# Side-chain substitutions in a minibinder against deoxyuridine 5'-triphosphate nucleotidohydrolase

The target is deoxyuridine 5'-triphosphate nucleotidohydrolase.

Target sequence: METATESERSPSPADAALPPPVKVRVKRLYPEARIPEPAHFGDSGVDLRSCIEDISLPPGQRAIIPTGLAFEIPVGYEIQIRPRSGLAAKKGLTCLNAPGTIDSGYRGEVKVILYNSSRENVLIRKGDRIAQAVLARVERIEWEETDALTESSRGTGGFGSTGV

Starting binder sequence: RDKNYYTQISKDEDGNEYTVEVDKKNPKNVFIYPKGSKEPLAGTLNPEKDGKTYYRAQLMDTGEYIDLEFDKKKSRQ

Predicted structure:
Amino acid sequence: METATESERSPSPADAALPPPVKVRVKRLYPEARIPEPAHFGDSGVDLRSCIEDISLPPGQRAIIPTGLAFEIPVGYEIQIRPRSGLAAKKGLTCLNAPGTIDSGYRGEVKVILYNSSRENVLIRKGDRIAQAVLARVERIEWEETDALTESSRGTGGFGSTGV
Amino acid sequence: RDKNYYTQISKDEDGNEYTVEVDKKNPKNVFIYPKGSKEPLAGTLNPEKDGKTYYRAQLMDTGEYIDLEFDKKKSRQ
């Protein structure tokens, strides 16, 4: 995995125009569903909330938690469902399929697969912030088959391969 | 059996049996075991309907719910 590079950080707000936000249309499937609050400056994502009655999640088990929301994501993008670090650290809750991918063509209810890695039963309350959603650009692969690859410093043997 | 829990066997609409253990001090804290399983399902306390209490368990293979009637008057202490 590439280390977090400084090129992926936002430029200084004072010196650069921020790109316009990407519009994602959202539908509330139930009146009690909550649209995520806008991201704060510098945040990668927004919080998703549970839209189901309080649920008891036993140790080592998973639950599929509806958000009551459906998205219309523009083509060329996806939404990734990622764990909230506070829930992971304090409660042992993670997203089992992280990053959970919501394709631009998906119109169903957004659901979060929570996994309880702790030894404690965890109560997930209606309206709790249970995951974060990150909008990301998606590249498409065009394969070019070849019999030979160029050499690289990493090669098949990693750095220091001398051809011994 | 833990004396801090109400316990009863309940059936879903298809007749499958579940052991439902409900914390006496917090009725939302529940363990629901399919018959023969040591692994509980995630469970939800439903609002009362027709004077009866129901719990829902989430089936992990589908994410769908089943409803289990619970009557603490019939539970083992």

All structures and binding effects described here are computed predictions, and none is an experimental measurement.

## The strand pairing and its flanking loops

Gly43Thr alters the binder's fourth strand, where the glycine forms a backbone hydrogen bond with target Ser56. The mutant ranks lower than the starting design, which remains the baseline. No reliable bound structure emerges. Threonine branches close to the backbone and may be too bulky where the two chains meet.

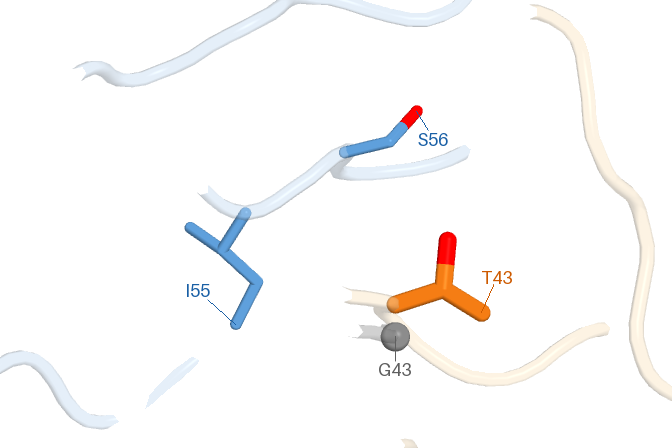
Gly43Thr is shown near target Ile55 and Ser56, with the old side chain in gray, the new one in orange and the target residues in blue. Dashes in these pictures mark polar contacts in a single prediction; the discussion ignores those that don't recur across predictions.

In Thr44Ile + Met60Pro, the original strand threonine rests against target Asp54 and the loop methionine against target Arg62. Predicted binding is improved, and this mutant becomes the baseline. Ile44 now contacts target Ile52 and Glu53, while Pro60 stays on Arg62. Binder Leu45 gains a backbone hydrogen bond with target Asp54, binder Asp61 a salt bridge with target Arg62, and binder Lys28 a contact with target Leu123, although binder Ala42 loosens from target Ile55. Isoleucine plausibly suits the nonpolar Ile52, and proline may steady its loop, but their contributions cannot be separated.

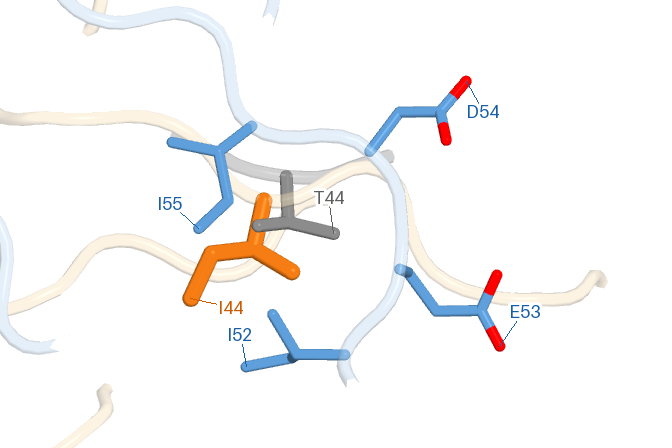
Thr44Ile is shown beside target Ile52, Glu53, Asp54 and Ile55.

Ala42Val + Tyr65Asn replaces a loop alanine that grazes target Ile55 through Pro58, Arg62 and Ala63, and a sixth-strand tyrosine lying on target Ile52. The predicted effect is strongly negative, and the pair is discarded. The binding geometry is uncertain. Valine may crowd a confined space, asparagine may cover Ile52 poorly, or both.

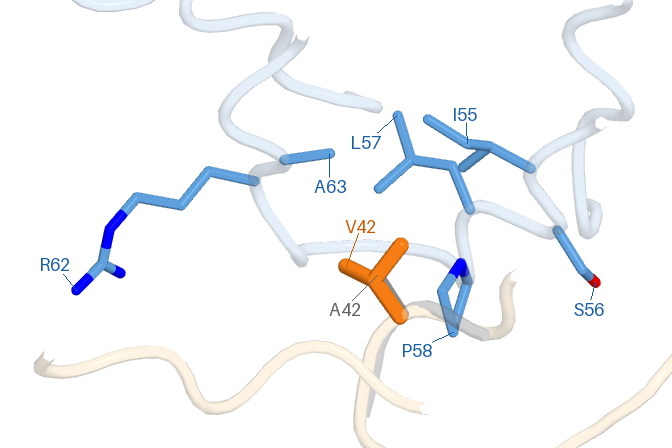
Ala42Val appears among target Ile55 through Pro58, Arg62 and Ala63.

Leu41Met + Pro60Asp involves two loop residues: the leucine brushes target Ser56 and Pro58, and the proline contacts target Arg62. This mutant is predicted to bind worse and is dropped. It cannot be placed with confidence. Although aspartate could in principle pair with arginine, losing proline's rigidity may cost more, and the methionine may also contribute.

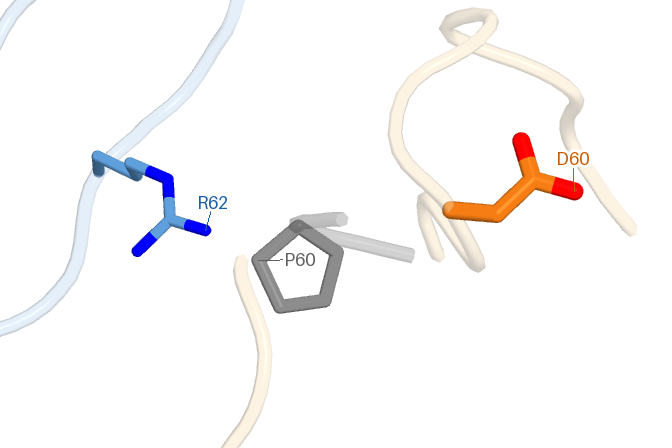
Pro60Asp is overlaid on the earlier design's pose beside target Arg62.

Pro40Asp + Gln58Asn changes a loop proline resting on target Pro58 and a fifth-strand glutamine that lies against target Ile64 and hydrogen-bonds to its backbone. The mutant ranks far lower, so the baseline stands. There is no dependable model of the complex, but the shorter asparagine may fail to reach Ile64, while aspartate puts charge at a nonpolar contact.

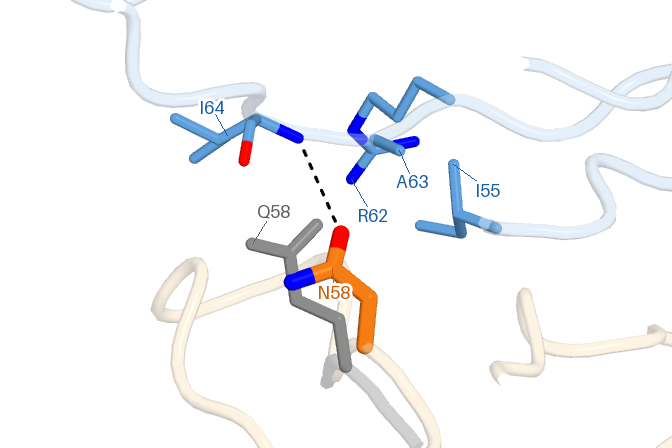
Gln58Asn is drawn with target Ile55, Arg62, Ala63 and Ile64.

## The surface around target Arg62 and Ile64

Pro60Phe + Tyr65Leu substitutes the residues touching target Arg62 and Ile52, respectively. Predicted binding is reduced, and neither substitution is kept. Both contacts persist, and Phe60 also reaches target Gln61, but the salt bridge from binder Asp61 to target Arg62 disappears. This suggests that proline helps position its acidic neighbour, though the smaller side chain at binder position 65 may matter too.

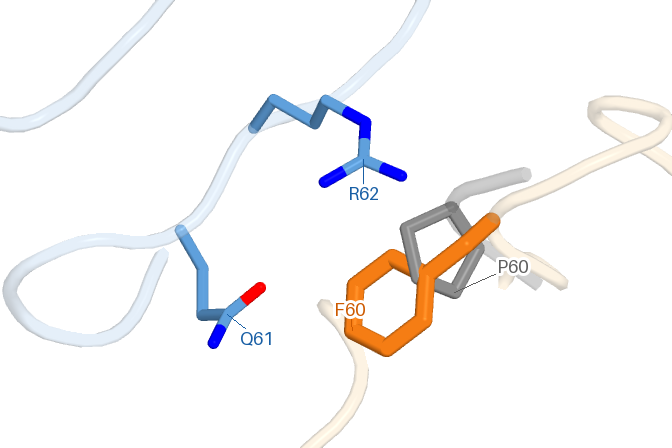
Pro60Phe is shown with target Gln61 and Arg62.

Pro40Asp + Asp61Pro replaces the proline on target Pro58 and the aspartate paired with target Arg62. The combination is predicted to be deleterious and is set aside. Asp40 retains the Pro58 contact and adds a backbone hydrogen bond to target Gln61, while binder Glu39 and Ala42 settle against target Gln61 and Ile55, respectively. However, Pro61 only skims target Ile64, and binder Pro60 leaves Arg62. Losing the hold on Arg62 probably outweighs these gains, even with binder Lys28 no longer near the like-charged target Arg125.

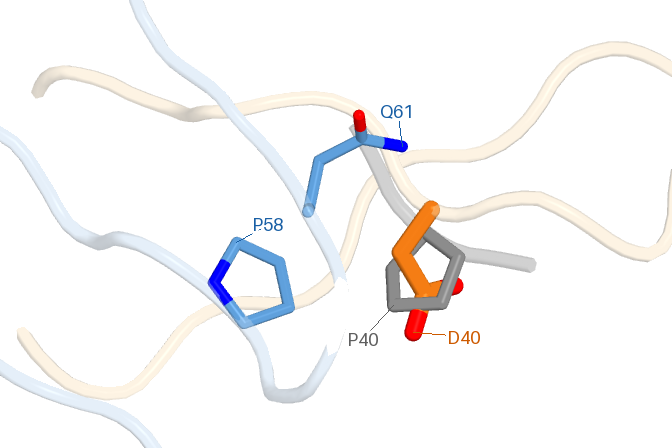
Pro40Asp appears beside target Pro58 and Gln61.

Asn16Lys + Gln58Met alters a second-strand residue with no persistent target contact, together with the glutamine bonded to target Ile64. Predicted binding is essentially unchanged, and the baseline is retained. Lys16 likewise finds no steady partner. Met58 gives up the hydrogen bond but lies against target Ile55, Ala63 and Ile64. Binder Ala42 gains contact with target Ile55, and binder Leu45 loses its backbone bond to target Asp54. Broader nonpolar contact may roughly compensate for the lost hydrogen bonding.

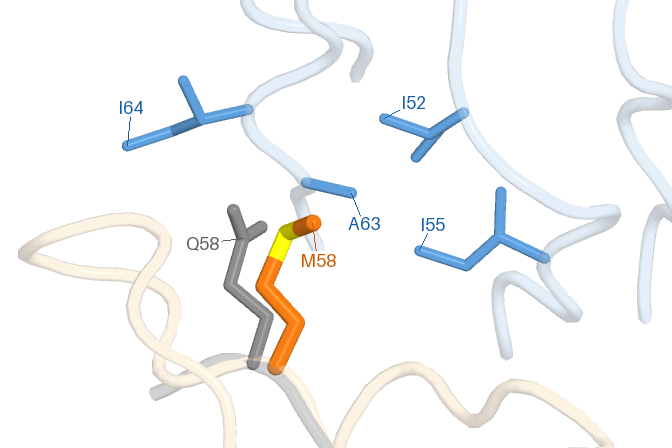
Gln58Met is shown among target Ile52, Ile55, Ala63 and Ile64.

Val30Ser + Gln58Trp changes the same glutamine and a third-strand valine whose backbone hydrogen-bonds to target Ser56. The mutant is predicted to bind far worse and is not pursued. Its placement is unresolved. Tryptophan may be too large for a site that accepts flexible methionine, and serine may support the binder's strand less well than valine.

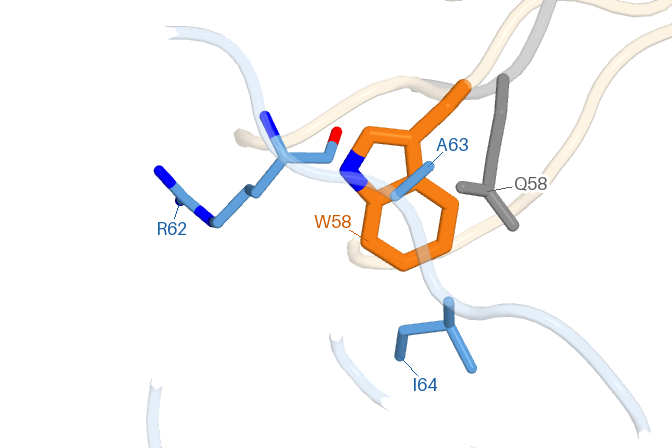
Gln58Trp is drawn near target Arg62, Ala63 and Ile64.

## Positions around target Ser56 and the interface rim

Val30Ile lengthens that valine by one carbon at its backbone contact with target Ser56. The mutant ranks higher and becomes the baseline. Ile30 makes the same hydrogen bond, so the contacts do not explain the gain. Better packing within the binder is one possibility.

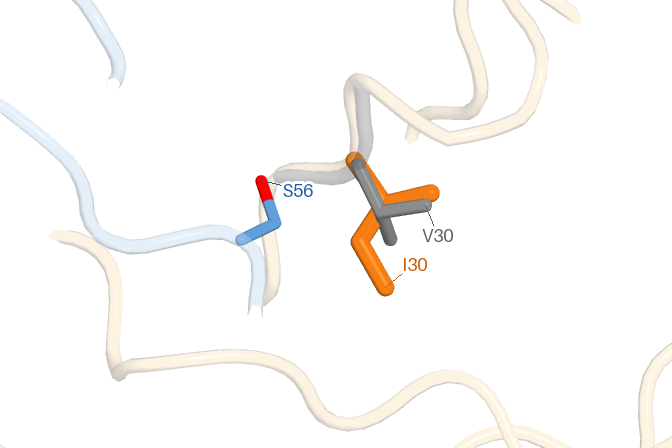
Val30Ile is shown with target Ser56.

Ala42Phe introduces an aromatic ring where alanine lightly touches target Ile55 through Pro58, Arg62 and Ala63. Predicted binding is sharply reduced, and alanine stays. No trustworthy complex is obtained. The alanine's light contacts probably mark a tightly enclosed site with little room to fill.

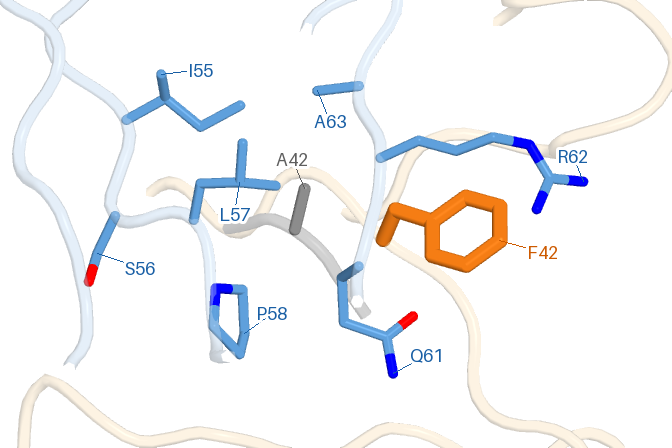
Ala42Phe appears among target Ile55 through Pro58 and Gln61 through Ala63.

Ala42Ser + Pro60Tyr changes that alanine along with the proline on target Arg62. The pair is predicted to be strongly deleterious and is rejected. With the bound arrangement uncertain, either could be responsible: serine's hydroxyl may be poorly accommodated in the enclosed site, and tyrosine may disturb the loop carrying binder Asp61.

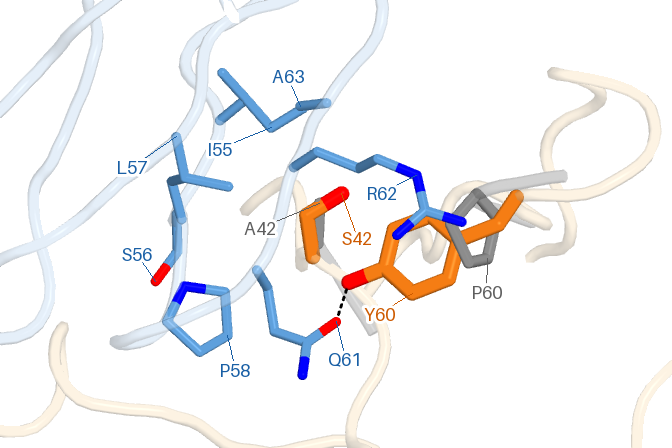
Ala42Ser + Pro60Tyr is shown with target Ile55 through Pro58 and Gln61 through Ala63.

Lys28Ala + Gly63Arg removes a loop lysine that forms a salt bridge with target Asp54, contacts target Leu123 and sits near target Arg125. It also replaces a sixth-strand glycine that grazes target Ile64. This mutant ranks far lower, leaving the baseline in place. It yields no reliable pose. Loss of the salt bridge and crowding by the new arginine are both plausible causes.

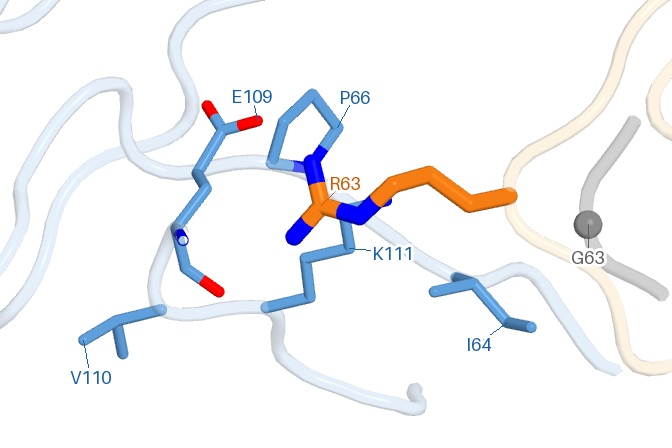
Gly63Arg is overlaid on the earlier design's pose near target Ile64, Pro66, Glu109, Val110 and Lys111.

## The binder strand along target Glu53 to Ser56

Gly43Ala + Asn46Asp alters the glycine paired with the backbone of target Ser56 and a loop asparagine that brushes target Glu53. The predicted effect is positive, and both substitutions enter the baseline. Each new residue keeps its predecessor's contact. Binder Lys28 gains a backbone hydrogen bond to target Ser56 and binder Ile44 reaches target Ile55, while binder Leu45 loses its packing against target Asp54 but keeps the backbone bond. Alanine may restrain the strand while fitting where threonine apparently does not, although its effect is not isolated from that of Asp46.

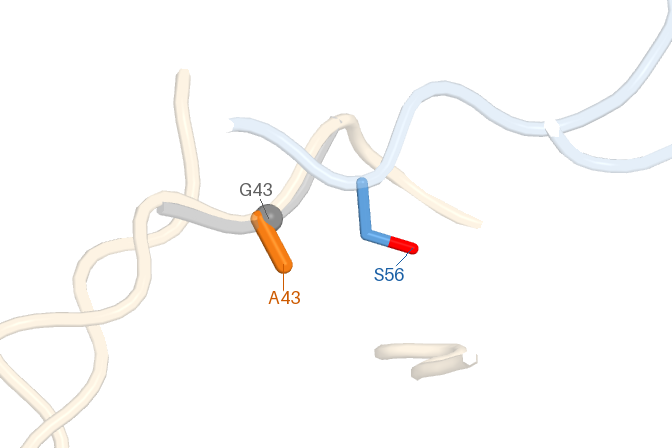
Gly43Ala is drawn beside target Ser56.

Leu45Arg replaces a fourth-strand leucine that pairs with the backbone of target Asp54 and lies against target Ile55. The mutant is predicted to bind much worse, so leucine is retained. Arg45 makes only glancing contact with Asp54, losing both the hydrogen bond and the Ile55 contact, and binder Pro47 comes away from target Glu53. A long, charged side chain probably suits this nonpolar spot poorly and loosens the end of the strand.

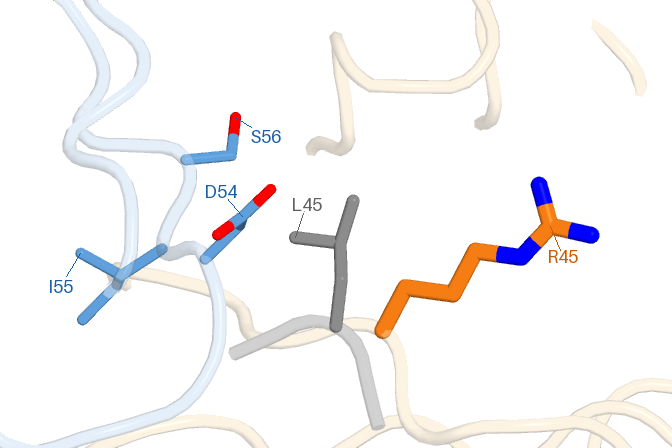
Leu45Arg is shown with target Asp54, Ile55 and Ser56.

## The interface as a whole

The best design carries Val30Ile + Gly43Ala + Thr44Ile + Asn46Asp + Met60Pro. It ranks far higher than the starting design, and its interface is predicted with confidence.

Final binder sequence: RDKNYYTQISKDEDGNEYTVEVDKKNPKNIFIYPKGSKEPLAAILDPEKDGKTYYRAQLPDTGEYIDLEFDKKKSRQ

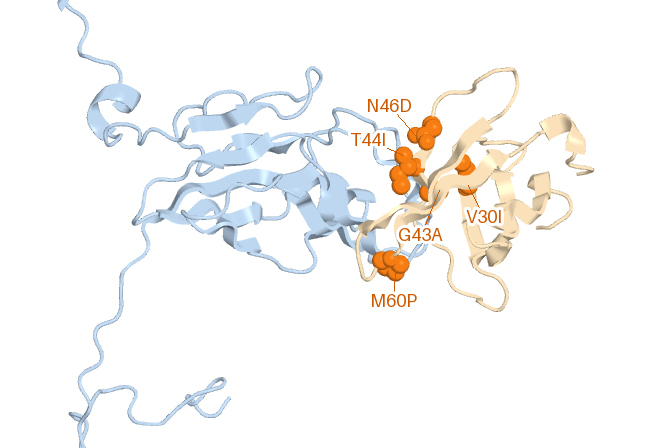
The final complex is shown with the target in pale blue, the binder in pale orange and the side chains that differ from the start as orange spheres.

The predictions favor a binder whose backbone pairs with target Ser56 and Asp54 through positions 43 and 45. Position 43 is best kept small, with nonpolar Ile44, Leu45 and Tyr65 covering target Ile52 and Ile55. Isoleucine is preferred at binder position 30. Binder Pro40 and Phe31 rest on target Pro58, and binder Asn29 hydrogen-bonds to target Asn121, although positions 29 and 31 are untested.

Around this core, the favored design has salt bridges from binder Lys28 to target Asp54 and from binder Asp61, next to Pro60, to target Arg62. Binder position 58 appears to need a long, flexible side chain, glutamine or methionine, against target Ile64. The predictions most clearly disfavor phenylalanine at binder position 42, threonine at 43 and arginine at 45. Paired substitutions also argue, less directly, against even modest replacements of Ala42, asparagine or tryptophan at 58, and giving up Pro60 or either salt bridge.